# Reshaping a minibinder for a hemerythrin-like domain

The target is a hemerythrin-like domain-containing protein from a Phycisphaeraceae bacterium: MTDFKHDAIVRHEALIPFSRDHYVGLVQARHLIQAANADAGARRKALTDFVNAWDADIAEHFYDEERLLMQLMGTDDQQRLFDEHEQLMQFADHAFEMQHQDDPDPQIVRQIGQCLKQHIRWEERDLFTRLQKQLSATVLGKLQHKTQAIEASRNRS

The starting design is an 88-residue minibinder: MDIEEAKEVLDELLEKAEKSASTRLKRRIIEDIKELMSNGGKSNLFILFRLAYRLAKYANDGELRKIFSEFGDKFYPELLKDYKDFNR

The two are predicted to dock like this:
Amino acid sequence: MTDFKHDAIVRHEALIPFSRDHYVGLVQARHLIQAANADAGARRKALTDFVNAWDADIAEHFYDEERLLMQLMGTDDQQRLFDEHEQLMQFADHAFEMQHQDDPDPQIVRQIGQCLKQHIRWEERDLFTRLQKQLSATVLGKLQHKTQAIEASRNRS
Amino acid sequence: MDIEEAKEVLDELLEKAEKSASTRLKRRIIEDIKELMSNGGKSNLFILFRLAYRLAKYANDGELRKIFSEFGDKFYPELLKDYKDFNR
Repeated sequence: MTDFKHDAIVRHEALIPFSRDHYVGLVQARHLIQAANADAGARRKALTDFVNAWDADIAEHFYDEERLLMQLMGTDDQQRLFDEHEQLMQFADHAFEMQHQDDPDPQIVRQIGQCLKQHIRWEERDLFTRLQKQLSATVLGKLQHKTQAIEASRNRS
Repeated sequence: MDIEEAKEVLDELLEKAEKSASTRLKRRIIEDIKELMSNGGKSNLFILFRLAYRLAKYANDGELRKIFSEFGDKFYPELLKDYKDFNR
């Protein structure tokens, strides 16, 4: 009964694995934004941590959203999801190069963190909220089976 | 839109991608394209285009990007223009 403490949103079980993935991204976004206000060494470390999280978790999370959710949303949402994932993919490429610079540009480090944070918040606060209300119980049940299987396979590897 | 013709180009893309070095994500994308190709339908073809783009981009391989550009030019020219950075 802790679910009515500060959080008014109850996430459908089919989407919970995606929301868990978002925690990893929000941690990285916070660290990048903080490092943009810190020294060059902190910026390099935040970039390296982001690149490692991208390779281990975030890229696959974006792929899973495209594979499992894109077919369930309208064209405008499909385009926004794809475009924002593409922008972040380009930022991950930039972060990979920048982590080795003596003085990575703090404005770009801040941009990466802000873009990642804004994208995740759009998904959590707007997209996922609409999807779980609009999709039928049958569709959500099928989605849940798939997202549970994906999360189980990640735990084994 | 002729899904069987699109599958021929996607088969070439998949063949090249399977021969290159692979990450777990790349292998998952390959398997999912194959699954969607067996199912058919217009909505599947749009999703196949997006997945093929991701595969070509993640592989960072000139031949895969060329095959994807051929697929995009033939079946989704307006969408291909939207990905201006793809060929840089």

The site is mostly helical. The binder's helix 2 lies against target Y63 and its charged neighbours E60, D64 and R67. Helix 3 meets the acidic target residues E66 and E86 and the hydrophobic F82 and M89. All structures and changes in binding here are computed predictions, not measurements.

Each mutant is built on the running best, initially the starting design, and compared with it.

## Helix 2, helix 3 and the tail

The first mutant makes two substitutions, R to K at position 28 in helix 2 and Y to F at position 83 in the binder's tail loop. It ranks better and becomes the running best. Like the arginine, K28 forms salt bridges with target E60 and D64 and packs on Y63, although it sits near the positive R67 as well as R154. F83 gives up the tyrosine's contact with target F82. Neither change is an obvious gain, and the credit cannot be divided.

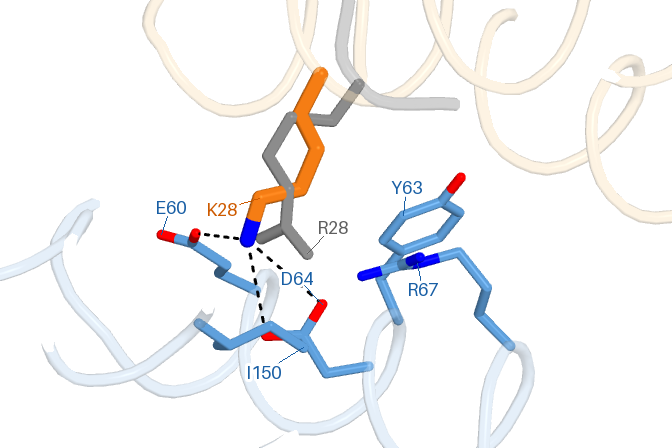
R to K at binder position 28, with the old side chain gray, the new one orange, and target E60, Y63, D64, R67 and I150 blue. Each close-up shows one of several predicted models, with close polar atoms joined by dashes; a bond that most other predictions lack is treated as absent in the text.

With R to Y at position 54, in helix 3, predicted binding is stronger, and the tyrosine stays. The arginine formed salt bridges with target E66 and E86. Y54 hydrogen bonds to E66 and packs against it, Y63 and M89. The pose shifts, and binder R50 picks up the bridge to E86. The ring probably suits this spot because it covers hydrophobic surface while still offering the acid a hydrogen bond.

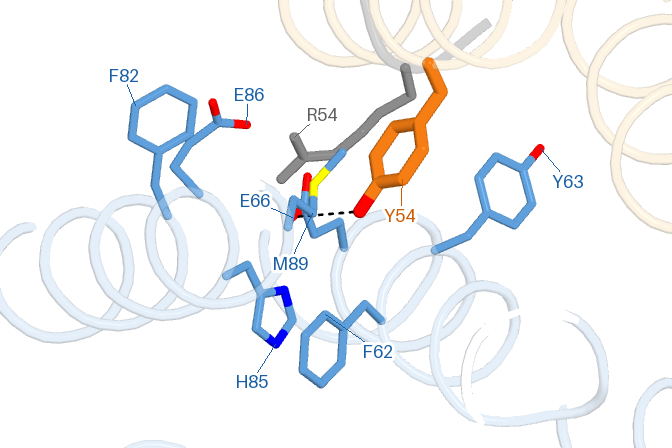
R to Y at binder position 54, among target F62, Y63, E66, F82, H85, E86 and M89.

Changing N to E at position 87, in the tail, gives a mutant that ranks worse and is dropped. The asparagine only grazed target L72 and V139, and the glutamate finds no lasting partner. Such faint contacts do little to explain the loss.

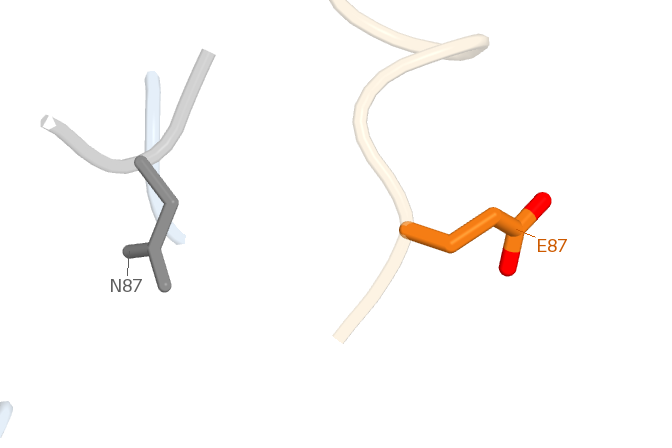
N to E at binder position 87, with the old binder laid onto the new pose and no target residue near enough to draw.

The next mutant combines D to L at position 32, R to V at position 50 and L to H at position 51. It ranks far worse and is discarded. Binder D32 had a hydrogen bond to target Y63 and a salt bridge to R67, R50 bridged E66 and E86, and L51 packed on Y63. The mutant cannot be placed on the target with confidence, so its contacts are unknown. Removing charge pairs on both helices is a plausible cause.

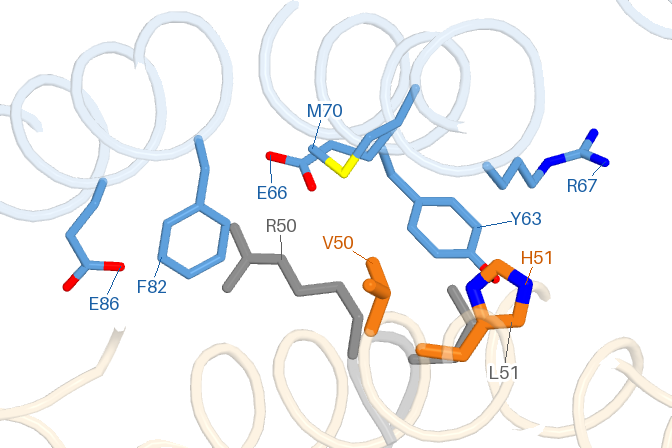
R to V at binder position 50 and L to H at 51, with target Y63, E66, R67, M70, F82 and E86.

Substituting K to T at position 26, in helix 2, strengthens predicted binding and gives a new running best. Neither residue makes steady contact with the target, so the effect is presumably indirect. The pose shifts: binder D32 now packs on target Y63, I47 on M70 and Y53 on M89, while L25 leaves A59 and Y63.

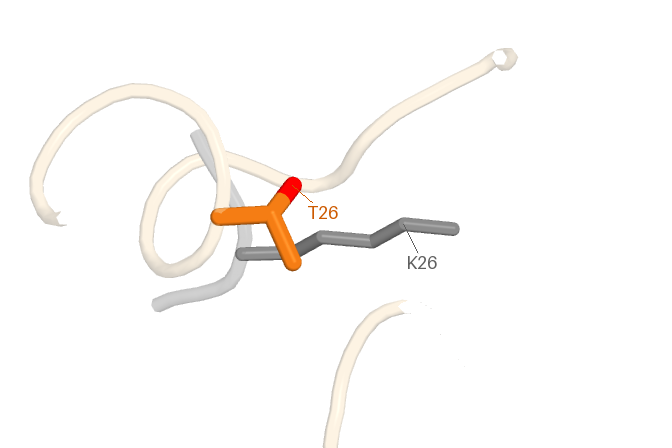
K to T at binder position 26, with no target residue close enough to show.

## Around target Y63 and E66

Pairing K to R at position 28 with L to F at position 51 makes predicted binding much weaker, and neither is kept. R28 retains the bridges to target E60 and D64 but lacks the lysine's packing on Y63. F51 touches Y63 and R67, as the leucine did. The pose moves, pulling binder F46 and I47 off target M70. Larger side chains may crowd this area, though either substitution could be responsible.

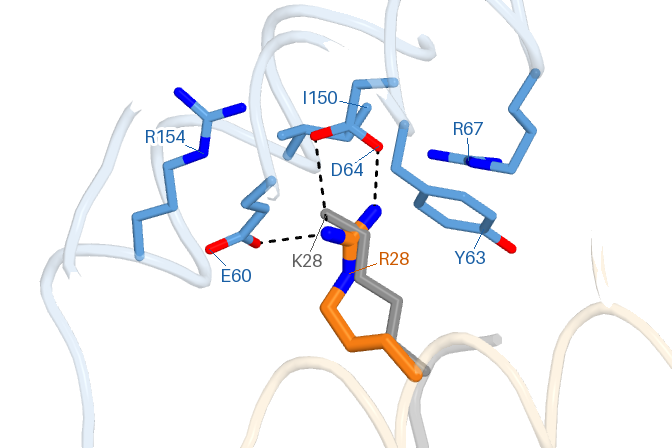
K to R at binder position 28, beside target E60, Y63, D64, R67, I150 and R154.

Three substitutions come together next: R to Q at position 24, R to V at position 50 and K to F at position 57. The mutant ranks far worse and is set aside. Each removes a positive charge that was paired with the target: R24 with E60, R50 with E66 and E86, and K57 with D93. Q24 makes no stable contact, V50 packs on target E66, M70 and F82, and F57 stays on M89. Packing seems a poor replacement for salt bridges on this acidic surface.

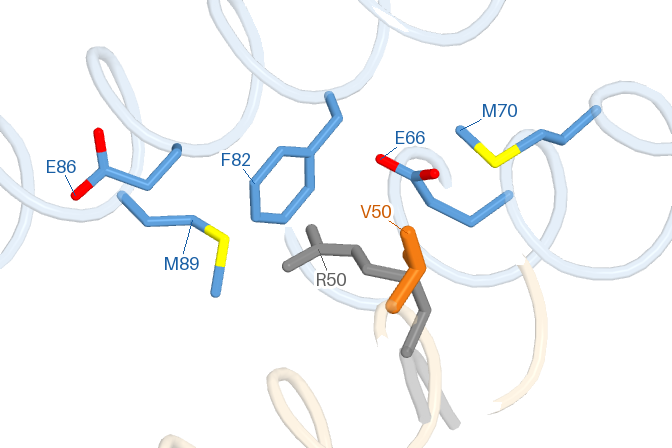
R to V at binder position 50, with target E66, M70, F82, E86 and M89.

With K to F at position 28 and Y to V at position 58, predicted binding is much weaker, and the running best stands. Binder K28 bridged target E60 and D64, while Y58 hydrogen bonded to target W54 and packed on A59 and M89. The new side chains can form neither salt bridges nor hydrogen bonds, which may be why no reliable binding arrangement emerges.

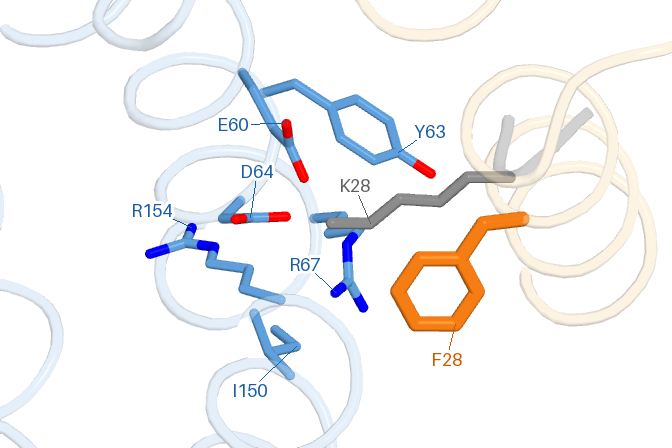
K to F at binder position 28, with target E60, Y63, D64, R67, I150 and R154.

On its own, R to Y at position 50 ranks far worse, so the arginine remains. Y50 hydrogen bonds to target E66 and packs on it, but both salt bridges and the contact with F82 disappear, and the pose shifts. The swap that helped at position 54 hurts one helical turn away, probably because E66 and E86 now depend on R50 for a countercharge. That reading also fits both mutants carrying V50.

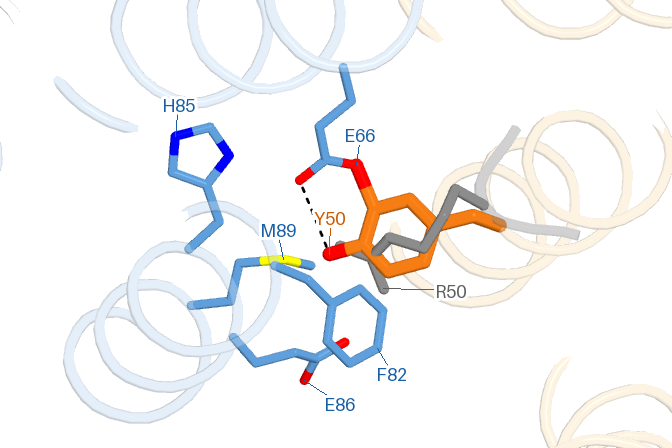
R to Y at binder position 50, near target E66, F82, H85, E86 and M89.

## Helix 3 and its neighbours

Another mutant carries L to T at position 45, L to M at position 51 and Y to F at position 53. It ranks better, and all three are carried forward. Position 45 has no steady target contact either way. M51 still packs on target Y63 but lets go of R67. F53 stays on target M89 and loses the tyrosine's hydrogen bond to E86, which appears dispensable. Binder F46 moves from target M70 to F82, and R50 gains packing on E66. No single substitution can claim the improvement.

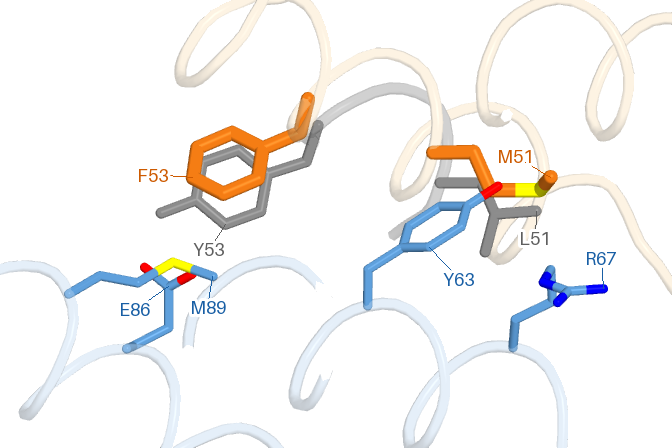
Y to F at binder position 53 and L to M at 51, with target Y63, R67, E86 and M89.

Combining F to D at position 46, F to M at position 53, F to L at position 86 and N to A at position 87 leaves predicted binding much weaker. The mutant is dropped. Binder F46 and F53 packed on target F82 and M89, F86 on M70 and Q78, and N87 on T75. Of their replacements, only L86 so much as brushes the target, at Q78. The pose shifts and binder R50 loses its bridge to E86. Stripping aromatic rings from this hydrophobic patch is a likely contributor.

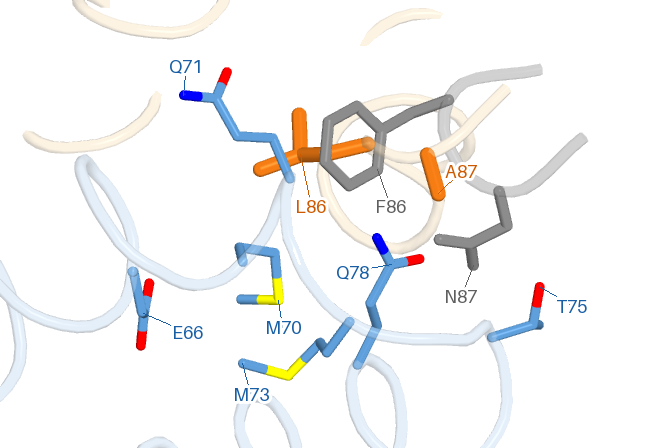
F to L at binder position 86 and N to A at 87, with target E66, M70, Q71, M73, T75 and Q78.

In helix 2, K to V at position 28 plus I to L at position 29 ranks far worse and is not kept. Short, uncharged V28 only skims target Y63 and R67, and the lysine's bridges to E60 and D64 are gone. L29 packs on Y63 as the isoleucine did. The missing charge is the more visible loss, even with binder R24 reaching D64, but the leucine may share the blame.

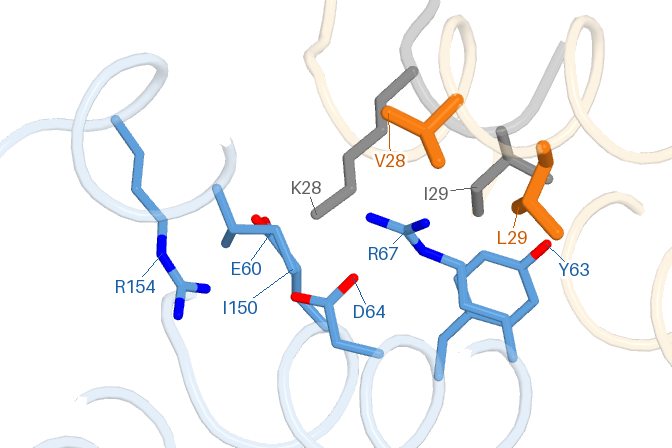
K to V at binder position 28 and I to L at 29, with target E60, Y63, D64, R67, I150 and R154.

## The periphery and target Y63

The following mutant has A to V at position 6, G to D at position 41, K to N at position 84 and D to G at position 85. Predicted binding is stronger, making it the running best. Position 6 is in helix 1 and the others are in loops. None touched the target steadily before, and only G85 now grazes it, at D93. Binder N87 gains packing on D93, and L79 on target F82. The tail may settle differently, but the contacts do not single out a cause.

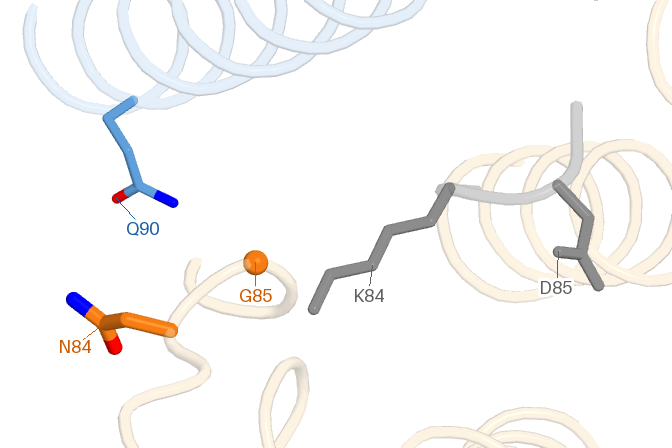
K to N at binder position 84 and D to G at 85, near target Q90, with the old binder laid onto the new pose.

G to D at position 40, in a loop, together with F to K at position 68, in helix 4, ranks far worse and is discarded. Neither position has a steady target contact before or after, although binder L79 and N87 lose the packing they had just gained. The cause may lie in the binder's fold, since glycines often enable turns and phenylalanines often support cores.

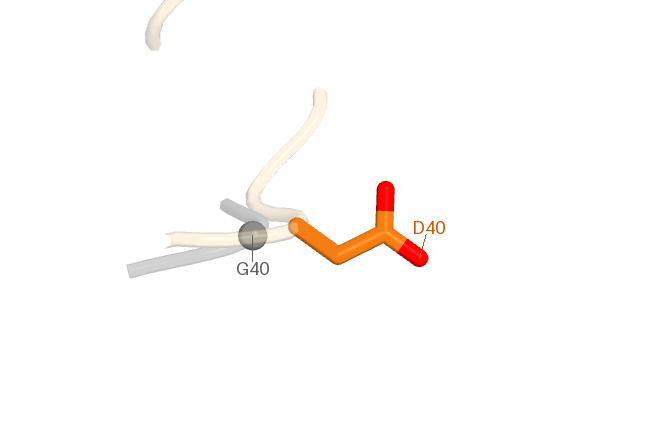
G to D at binder position 40, with no target residue within drawing range.

With I to V at position 29, predicted binding is weaker, so the isoleucine stays. V29 still packs on target Y63, but with one carbon fewer it may fit less snugly. Nearby, binder D32 loses its packing on target R67, and new contacts from R24 apparently do not compensate.

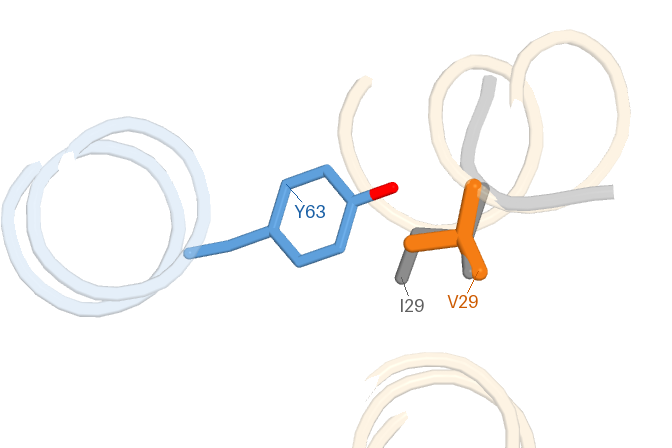
I to V at binder position 29, against target Y63.

## What the target wants

The overall best is the mutant that introduced V6, D41, N84 and G85, and it ranks far better than the start, with a confidently predicted interface: MDIEEVKEVLDELLEKAEKSASTRLTRKIIEDIKELMSNGDKSNTFILFRMAFYLAKYANDGELRKIFSEFGDKFYPELLKDFNGFNR

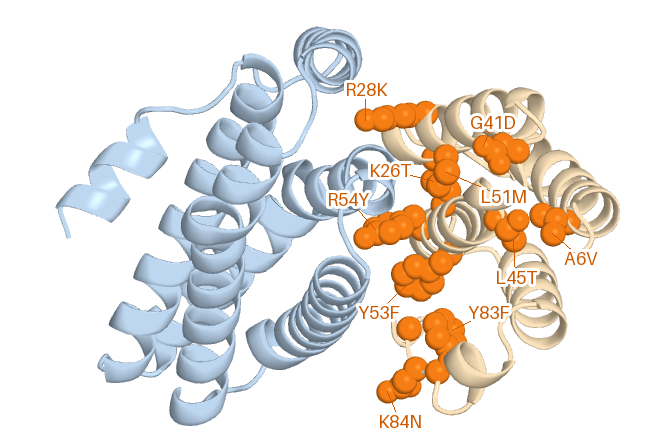
The final complex, with the target pale blue, the binder pale orange and side chains that differ from the start as orange spheres.

The predictions favor positive side chains facing the target's acids. Binder R50, bridging E66 and E86, has the clearest support. K28 pairs with target E60 and D64, R24 with E60, and K57 with D93, although these were only changed in combinations.

Around target Y63, the predictions favor close packing: isoleucine over valine at binder position 29, and tyrosine over arginine at 54, where the hydroxyl also reaches E66. The best design adds flexible M51 and an aspartate at 32 that links Y63 and R67. Its F46 and F53 cover target M70, F82 and M89, and Y58 hydrogen bonds to target W54.

The changes to avoid, by these predictions, are neutral residues at binder positions 28 and 50, glutamate at 87, and removing several interface rings at once. Positions off the interface also deserve care, since substitutions there move predicted binding in both directions.